# Fitting an antibody to ribosomal protein uS4

The starting design was an antibody Fv, a pair of heavy-chain and light-chain variable domains, set against the S4 RNA-binding domain of small ribosomal subunit protein uS4 from Methanosarcina acetivorans. Nothing here was measured at the bench: the structures and the effects on binding are all computed. Residues are numbered sequentially along each chain, without an antibody numbering scheme.

Target: RRLQTQVLRLGLARTVIQARQFITHGHIAINGRKATIPGMLVSKEDEMHIGYYGNSPLKNESHPE

Starting design: VH: EVQLVQSGAEVKKPGASVKVSCKASGYTFTDSLLHWVRQAPGQGLEWIGGIQPESGSTIYRRKFQGRVTMTADTSTSTVYMELSSLRSEDTAVYYCARRTYKGLDYWGQGTLVTVSS VL: DVQVTQSPSSLSASVGDRVTITCRSSQSLLESNGINFLSWYLHKPGKAPQLLIYEASTRESGVPDRFSGSGSGTDFTLTISSLQPEDFATYYCMQGFTFRLTFGQGTKVEIK

Co-folded model of the target and the binder:
């Protein structure tokens, strides 16, 4: 199970190409941790824990990361 | 054309279980999640959970954890939702719906489940 | 979990009226790519819910022009520019940003 396929099936992207773009640009997380490799394999346990990365606590303005 | 066809109405006693089916056609069954949503009389829409048909992986609303089981049969393009330990508050119309980037774009016709003594 | 709250819970209106329904999310539904994961549904008794608007502002195919969606982040609006007899229904917003989907509580639109 490739991450890009799961992003598409979960309804997070319209197409596989968009799914790859979202992943490589850091918009996708597994269990809240950013995942950037579209071809990585995703376990059955993790596939329902894929979501958007962007509501991270790291958006706190006092943390220069 | 995309269609989701659900099983017929059910009448159950408190404490029993019910299993509702949702047969998909008109698209590649494994390409989308199927979700279950219900509406009790006088209430709004309530999301129950969803299933990835290829792997059988599920996610449930926390309040249904432990009472709901969703399964999929890829050979018949059918998803099932079983709700156990039924009580009168579970009386509702149960819908299956297909998840895409649009949200829930196609819905089944609904299955009335009535729980009464 | 993401909470989604609609306002008002119900309203009465006449045919031809402009109707506005709001939806507020407890967290932003806006992805950095500019997409809002908020959809609107119409639900009539005895019928399945119907998708009206997705990505906050895009009309689904076959949905009349009088329905429009707007807003971003946490605050969203569904507008019916001129209410028709077939528009008396309950309307729901739904967030699809997180693992678990959340519906608003619904807004019932009734004839005055």
């Amino acid at each position: 199970r490739r991450l890009q396929t799961q992003v598409l099936r979960l309804g997070l992207a319209r197409t596989v190409i968009q799914a790859r773009q979202f992943i490589t640009h850091g918009h996708i997380a597994i269990n809240g941790r950013k995942a950037t490799i579209p071809g990585m394999l995703v376990s059955k346990e993790d596939e329902m824990h894929i979501g958007y990365y962007g509501n991270s606590p790291l958006k706190n303005e006092s943390h220069p990361e | 054309e995309v269609q989701l066809v659900q099983s017929g109405a059910e009448v159950k006693k408190p404490g029993a279980s019910v299993k509702v089916s949702c047969k998909a056609s008109g698209y590649t069954f494994t390409d989308s999640l199927l979700h279950w949503v219900r509406q009790a009389p006088g209430q709004g829409l309530e999301w129950i959970g969803g299933i990835q048909p290829e792997s059988g992986s599920t996610i449930y609303r926390r309040k249904f954890q432990g009472r709901v089981t969703m399964t999929a049969d890829t050979s018949t393009s059918t998803v099932y939702m079983e709700l156990s330990s039924l009580r009168s508050e579970d009386t509702a119309v149960y819908y299956c719906a297909r998840r895409t980037y649009k949200g829930l774009d196609y819905w089944g016709q609904g299955t009335l489940v009535t729980v009464s003594s | 979990d993401v909470q989604v709250t609609q306002s008002p819970s119900s309203l009465s209106a006449s045919v031809g009226d402009r109707v506005t329904i709001t939806c507020r999310s407890s967290q932003s539904l806006l992805e950095s790519n500019g997409i809002n994961f908020l959809s609107w549904y119409l639900h009539k008794p005895g019928k399945a819910p119907q998708l009206l608007i997705y990505e906050a502002s895009t009309r689904e195919s076959g949905v009349p022009d009088r329905f429009s969606g707007s807003g971003s982040g946490t605050d969203f609006t569904l507008t019916i520019s001129s209410l028709q007899p077939e528009d008396f229904a309950t309307y729901y917003c739904m967030q699809g940003f997180t693992f678990r989907l959340t519906f608003g509580q619904g807004t019932k639109v009734e004839i005055k």

On one side of the interface, heavy-chain Leu33 and Ile59 lay against target Met48, heavy-chain Ser55 and Ser57 hydrogen-bonded to target Glu47, and heavy-chain Glu54 formed a salt bridge with target Arg9. On the other, the light-chain loops covered an aromatic patch of target Phe22, His27 and Tyr52. Target Arg14 met both chains, resting against heavy-chain Tyr101 and pairing with light-chain Glu55.

Each mutant was compared with the working design, meaning the best one so far.

## 1. Heavy-chain Asp31Glu and Tyr101Leu

With heavy-chain Asp31Glu and Tyr101Leu, the antibody was predicted to bind much more weakly. Asp31, in CDR-H1, had only grazed target Arg9, while Tyr101, in CDR-H3, had packed against target Arg14. An aromatic ring suits arginine's flat, charged tip better than leucine does, which may explain the loss, but the mutant had no reliable pose to check.

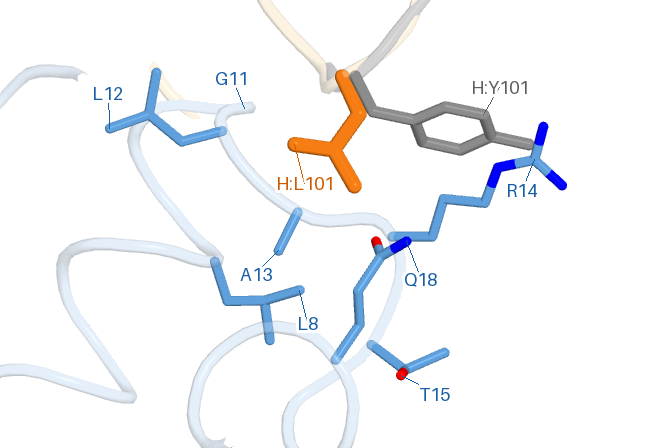
Heavy-chain Tyr101Leu laid onto the earlier pose, with the old side chain gray, the new one orange and target residues including Gly11, Arg14 and Gln18 blue. Each close-up shows one of several predicted models, with close polar atoms joined by dashes; the description keeps to bonds found in a majority of the models.

## 2. Heavy-chain Asp31Trp and Ser32Asp, light-chain Ser32His

This mutant combined heavy-chain Asp31Trp and Ser32Asp with light-chain Ser32His, and its predicted binding was far weaker. Both original heavy-chain residues had brushed target Arg9, and the light-chain serine had hydrogen-bonded to target His27. The larger side chains may have crowded these spots, though their placement was too uncertain to tell.

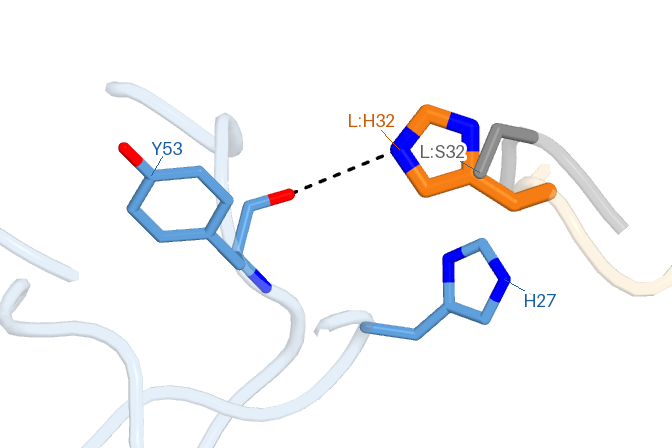
Light-chain Ser32His beside target His27 and Tyr53.

## 3. Heavy-chain Gly50Asn and Ile59Val, light-chain Phe99Ile

Heavy-chain Gly50Asn and Ile59Val, together with light-chain Phe99Ile, gave a mutant predicted to bind far more weakly. Heavy-chain Gly50 had skimmed target Met48 and Ile59 had packed against it, while light-chain Phe99 covered target His49 and Ile50. The swaps added bulk in one place and removed it in others, and no dependable pose showed which mattered.

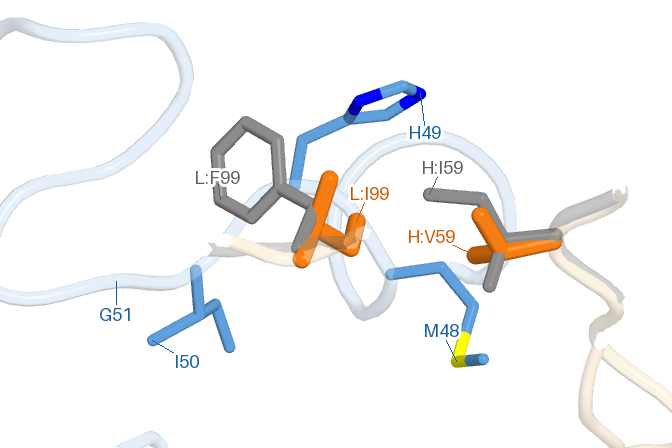
Light-chain Phe99Ile and heavy-chain Ile59Val laid onto the earlier pose, near target Met48, His49 and Ile50.

## 4. Light-chain Glu31Leu

The light-chain Glu31Leu mutant was predicted to bind more tightly and became the working design. In CDR-L1, the glutamate had hydrogen-bonded to target His27 and lain against both that ring and target Tyr52. Leucine gave up the bond but kept the packing, suggesting that this aromatic patch preferred an uncharged neighbor.

The gain came despite heavy-chain Thr30 losing its backbone hydrogen bond to target Arg9 and light-chain Asn33 leaving target Phe22.

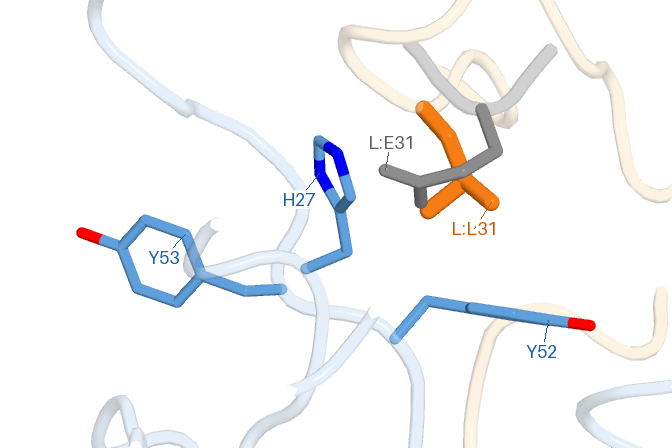
Light-chain Glu31Leu with target His27, Tyr52 and Tyr53.

## 5. Heavy-chain Glu54Gly, Gly56Lys and Tyr101Gln

Swapping in heavy-chain Glu54Gly, Gly56Lys and Tyr101Gln weakened predicted binding. Glu54 had supplied the salt bridge to target Arg9, and Gly56 had no lasting contact. In the working design, Tyr101 packed against and hydrogen-bonded to target Arg14, with a backbone-to-backbone bond to target Gly11. Removing partners of both arginines was plausibly costly, but the new contacts could not be assigned.

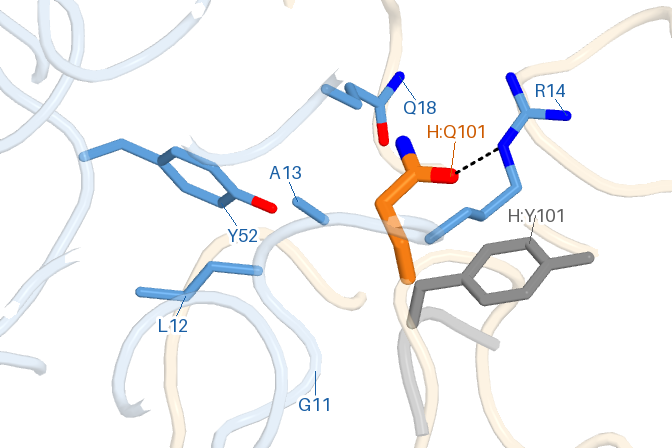
Heavy-chain Tyr101Gln near target Gly11, Arg14 and Gln18.

## 6. Heavy-chain Ser32His, light-chain Leu31Asn and Phe99Ala

Carrying heavy-chain Ser32His plus light-chain Leu31Asn and Phe99Ala, the antibody was predicted to bind more tightly, and all three swaps were kept. Light-chain Asn31 lost leucine's contact with target His27, but stayed against target Tyr52 and hydrogen-bonded to it, as a neutral amide can. Light-chain Ala99 traded the ring's packing on target His49 for a faint touch on target Met48. Heavy-chain His32, like the serine, only brushed target Arg9.

Elsewhere, heavy-chain Thr30 regained its bond to target Arg9, while heavy-chain Leu33 and Ser55 settled against target Arg9 and Arg1, respectively. Heavy-chain Ser57 lost its bond to target Glu47 and its packing on target Met48, and heavy-chain Tyr101 lost its bond to target Arg14. No single swap could take the credit.

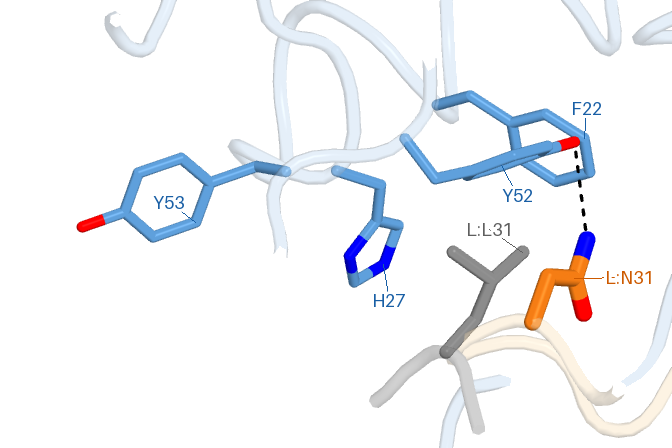
Light-chain Leu31Asn among target Phe22, His27, Tyr52 and Tyr53.

## 7. Heavy-chain Gln52Asn, light-chain Phe97Ile

For heavy-chain Gln52Asn with light-chain Phe97Ile, the prediction was tighter binding, so both joined the working design. Shortening the CDR-H2 amide moved its hydrogen bond from target Gln6 to target Glu47. In CDR-L3, the phenylalanine had rested on target Tyr52, whereas isoleucine merely skimmed target Leu12, Tyr52 and Asn55.

Heavy-chain Glu54 also gained packing against target Arg9, as did light-chain Ala99 against target Met48. A bond to a charged acceptor may have helped, or the smaller residues may have allowed a closer fit.

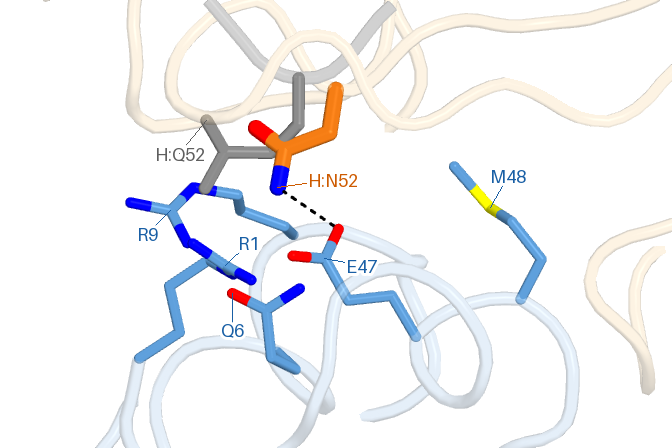
Heavy-chain Gln52Asn with target Gln6, Arg9, Glu47 and Met48.

## 8. Heavy-chain Asn52Arg, Thr100Ser and Tyr101Arg

The mutant with heavy-chain Asn52Arg, Thr100Ser and Tyr101Arg was predicted to bind much more weakly. Asn52 had bonded to target Glu47, Thr100 had grazed target Gly11, and Tyr101 had lain on target Arg14. No trustworthy pose emerged, but adding long, positive side chains near the target's own arginines could have caused crowding and repulsion.

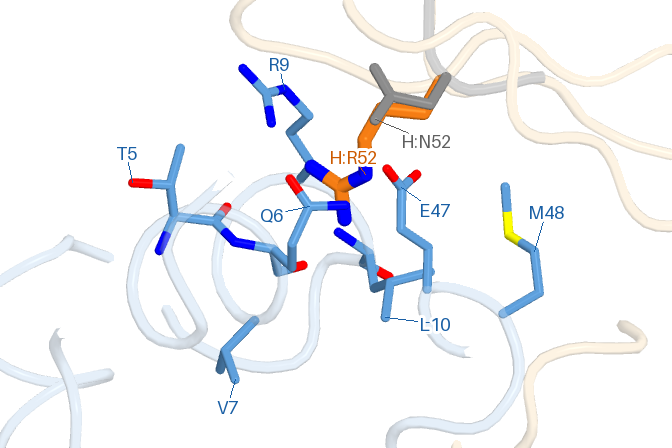
Heavy-chain Asn52Arg laid onto the earlier pose, near target Gln6, Arg9, Leu10 and Glu47.

## 9. Heavy-chain Ser57Arg and Arg99His, light-chain Leu101Ile

After heavy-chain Ser57Arg and Arg99His and light-chain Leu101Ile, predicted binding was far weaker. Heavy-chain Arg57 preserved serine's bond to the backbone of target Lys44 and its packing on target Lys44 and Glu47, and also reached target Met48. Light-chain position 101 made no consistent contact either way.

The clearest loss was in CDR-H3. Heavy-chain Arg99 had packed against target Leu10 and Gly11 and hydrogen-bonded to their backbone, but histidine scarcely reached target Arg9 and Leu10. Meanwhile, heavy-chain Ser55 gained a backbone bond to target Lys44, and light-chain Ala99 lost its packing on target Met48.

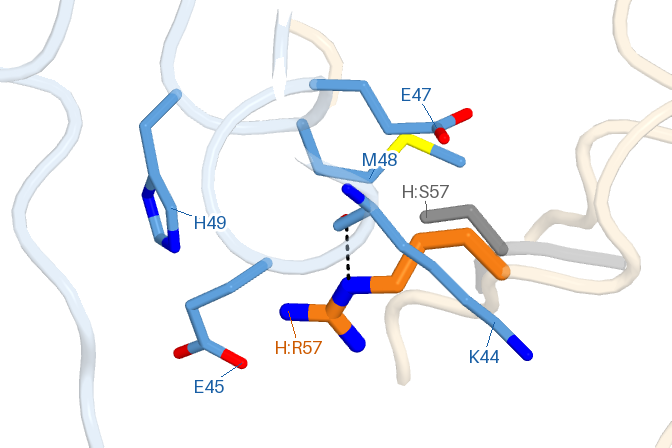
Heavy-chain Ser57Arg beside target Lys44, Glu47 and Met48.

## 10. Heavy-chain Arg99Leu

With heavy-chain Arg99Leu alone, the antibody was predicted to bind far more weakly. Leucine still lay against target Leu10, but could not donate arginine's hydrogen bonds to the backbone of target Leu10 and Gly11. Heavy-chain Leu33 also lost a backbone-to-backbone bond with target Arg9. This isolated swap suggested that packing could not substitute for arginine's long reach and polar tip.

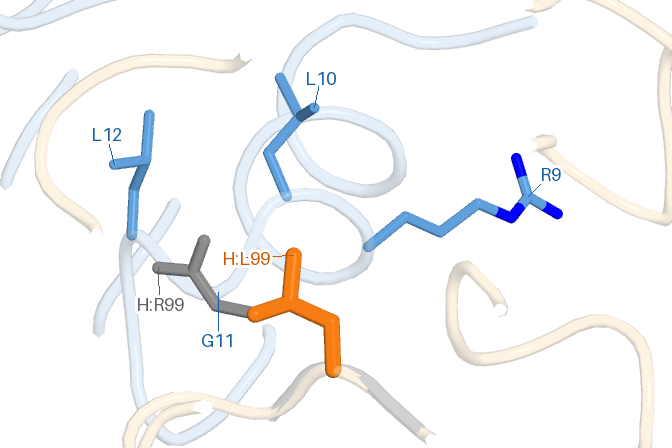
Heavy-chain Arg99Leu next to target Arg9, Leu10, Gly11 and Leu12.

## 11. Heavy-chain Ser57Ile, light-chain Gln27Val

Pairing heavy-chain Ser57Ile with light-chain Gln27Val produced a mutant predicted to bind more weakly. Isoleucine added packing on target Met48 but lost serine's bond to the backbone of target Lys44. Light-chain position 27 shifted from target Ser56 to Pro57, and heavy-chain Asn52 gained a bond to target Arg9. The missing serine hydroxyl was a plausible cause, though it was not tested alone.

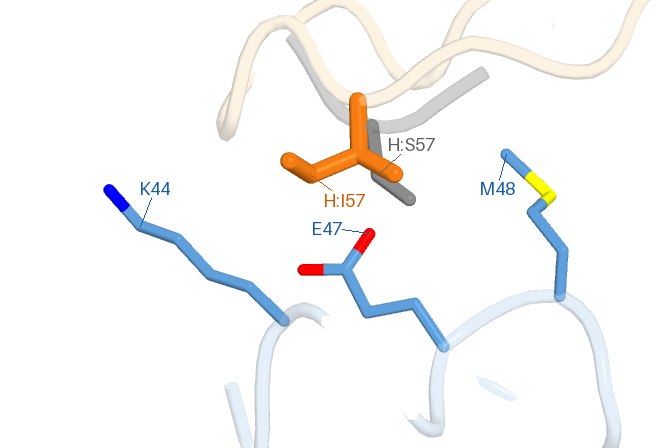
Heavy-chain Ser57Ile with target Lys44, Glu47 and Met48.

## 12. Heavy-chain Thr30Asp

Heavy-chain Thr30Asp left predicted binding about the same and was not carried forward. Both residues hydrogen-bonded to target Arg9 through their own backbone, which probably made the side chain at this CDR-H1 position unimportant.

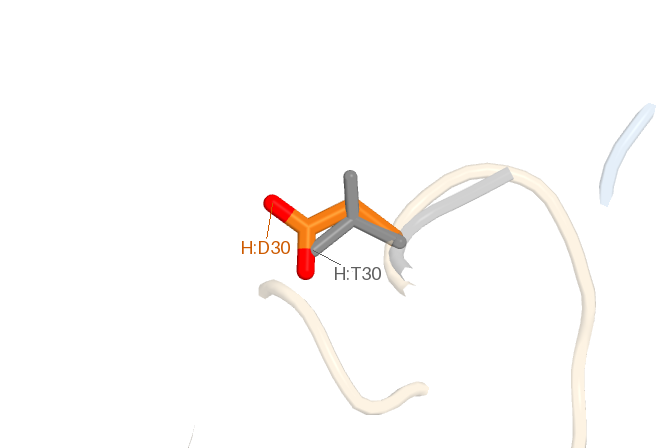
Heavy-chain Thr30Asp, with no target residue close enough to draw.

## 13. Heavy-chain Ser57Tyr, light-chain Phe37Leu

A mutant bearing heavy-chain Ser57Tyr and light-chain Phe37Leu was predicted to bind much more weakly. The serine had bonded to the backbone of target Lys44, and the phenylalanine had covered target Leu12 and Tyr52. Tyrosine may have been too bulky for the first role, or leucine too small for the second. The pose was too uncertain to decide.

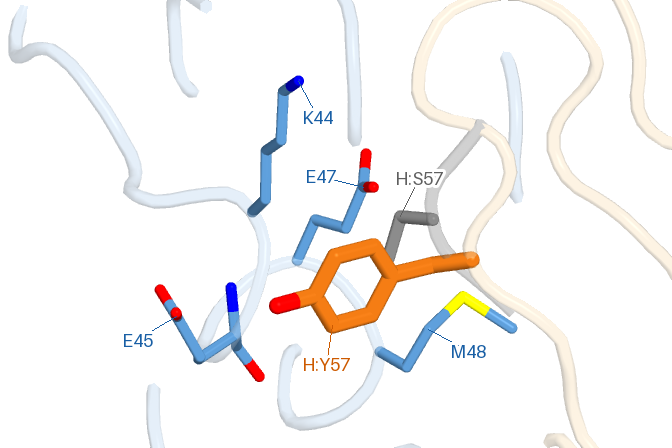
Heavy-chain Ser57Tyr near target Lys44, Glu45, Glu47 and Met48.

## 14. Light-chain Thr98Gly

The light-chain Thr98Gly mutant was predicted to bind about as tightly as the working design, which stayed in place. The CDR-L3 threonine had no stable contact, and glycine only grazed target Leu12. Heavy-chain Glu54 lost its packing against target Arg9 at no evident cost.

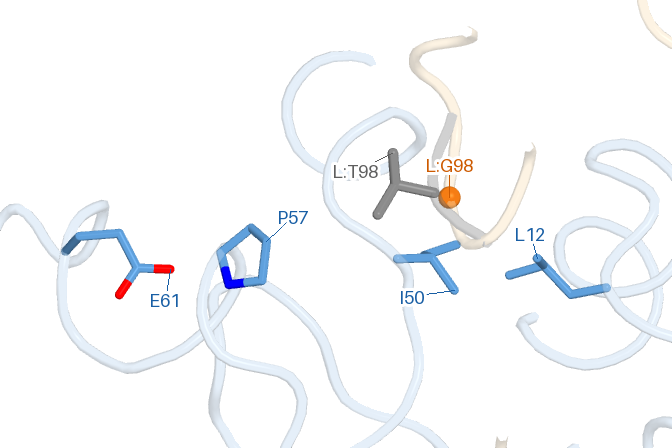
Light-chain Thr98Gly with target Leu12, Ile50, Pro57 and Glu61.

## 15. Heavy-chain Thr100His, light-chain Gln27Val

Heavy-chain Thr100His and light-chain Gln27Val together made little difference to predicted binding, and neither was kept. Histidine brushed target Gly11 as threonine had, and valine again exchanged target Ser56 for Pro57. Light-chain Ile97 and Thr98 gained packing on target Tyr52 and Pro57, respectively, while heavy-chain Leu33 lost its backbone bond with target Arg9 and its contact with target Leu10. These shifts may have canceled out.

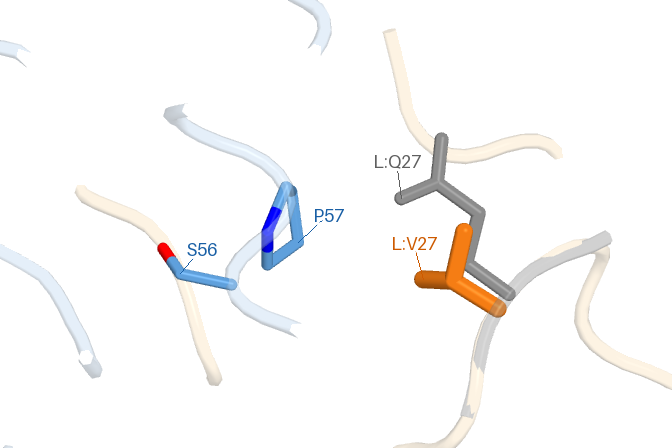
Light-chain Gln27Val beside target Ser56 and Pro57.

## 16. Heavy-chain Asn52Asp, light-chain Ile97Val

With heavy-chain Asn52Asp and light-chain Ile97Val came a prediction of much weaker binding. The isoleucine had touched the target only lightly, whereas the asparagine had hydrogen-bonded to target Glu47. Aspartate has nearly the same shape but replaces a donor with a negative charge. Repulsion from that glutamate was a reasonable suspect, although no reliable pose confirmed it.

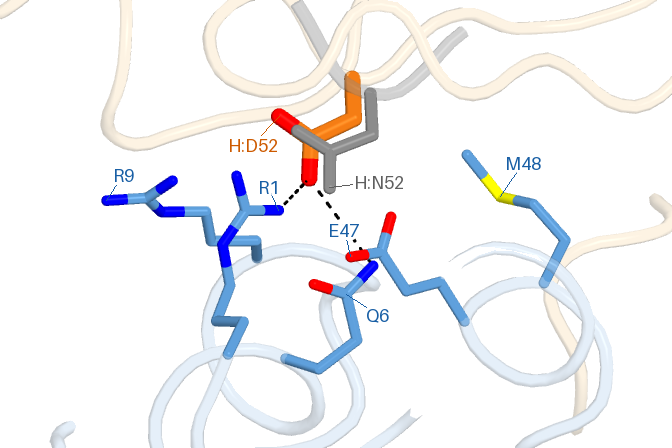
Heavy-chain Asn52Asp near target Gln6, Arg9, Glu47 and Met48.

## 17. Heavy-chain Thr30Glu

After heavy-chain Thr30Glu, predicted binding was essentially unchanged, and threonine stayed. The backbone bond to target Arg9 persisted, as it had with aspartate, so the longer acid apparently added nothing.

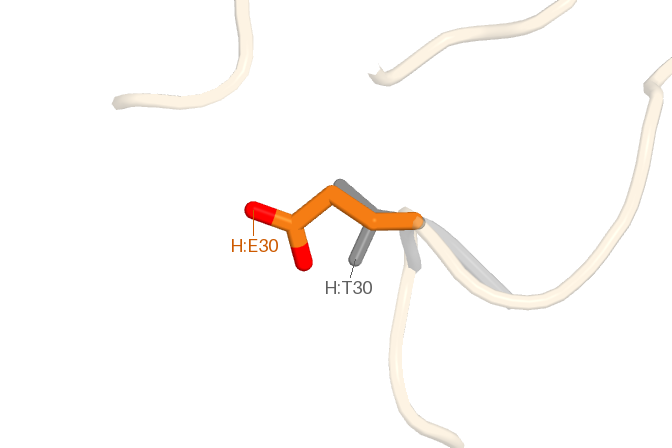
Heavy-chain Thr30Glu, with no target residue near enough to show.

## The final design and what the target wants

The best design was mutant 7, predicted to bind much more tightly than the start, with moderate confidence in its modelled interface. It carried heavy-chain Ser32His and Gln52Asn, and light-chain Glu31Asn (by way of leucine), Phe97Ile and Phe99Ala.

Final design: VH: EVQLVQSGAEVKKPGASVKVSCKASGYTFTDHLLHWVRQAPGQGLEWIGGINPESGSTIYRRKFQGRVTMTADTSTSTVYMELSSLRSEDTAVYYCARRTYKGLDYWGQGTLVTVSS VL: DVQVTQSPSSLSASVGDRVTITCRSSQSLLNSNGINFLSWYLHKPGKAPQLLIYEASTRESGVPDRFSGSGSGTDFTLTISSLQPEDFATYYCMQGITARLTFGQGTKVEIK

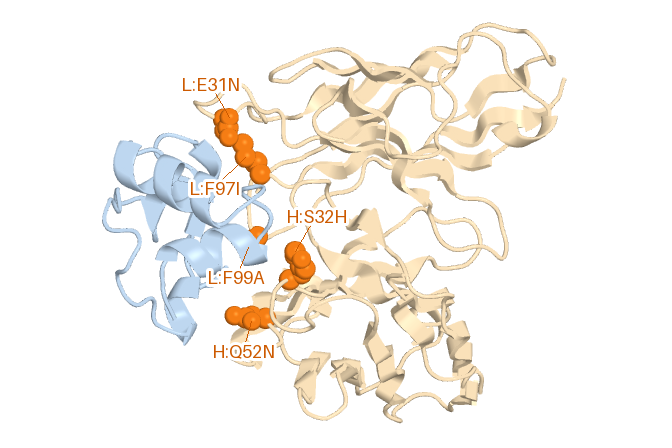
The whole final complex, with the target pale blue, the antibody pale orange and side chains that differ from the start as orange spheres.

Single swaps gave the firmest lessons. The predictions favored arginine at heavy-chain 99, bonding to the backbone of target Leu10 and Gly11, and an uncharged residue at light-chain 31, beside target Tyr52.

Combined swaps pointed, less certainly, to a short amide at heavy-chain 52 for target Glu47, a small hydrogen-bond donor at heavy-chain 57 for the backbone of target Lys44, and aromatic rings at heavy-chain 101 and light-chain 37 for target Arg14 and Tyr52. The best design also retained heavy-chain Leu33 and Ile59 around target Met48, light-chain Ser32 at target His27, and light-chain Glu55 opposite target Arg14. Light-chain 97 and 99 did not need rings, and heavy-chain 30 and light-chain 98 tolerated the swaps tried.

The predictions argued against acids at light-chain 31 or heavy-chain 52, bulk at heavy-chain 52 or 57, and giving up heavy-chain Arg99 or Tyr101. Above all, they favored keeping the side chains that hydrogen-bonded to the target's backbone.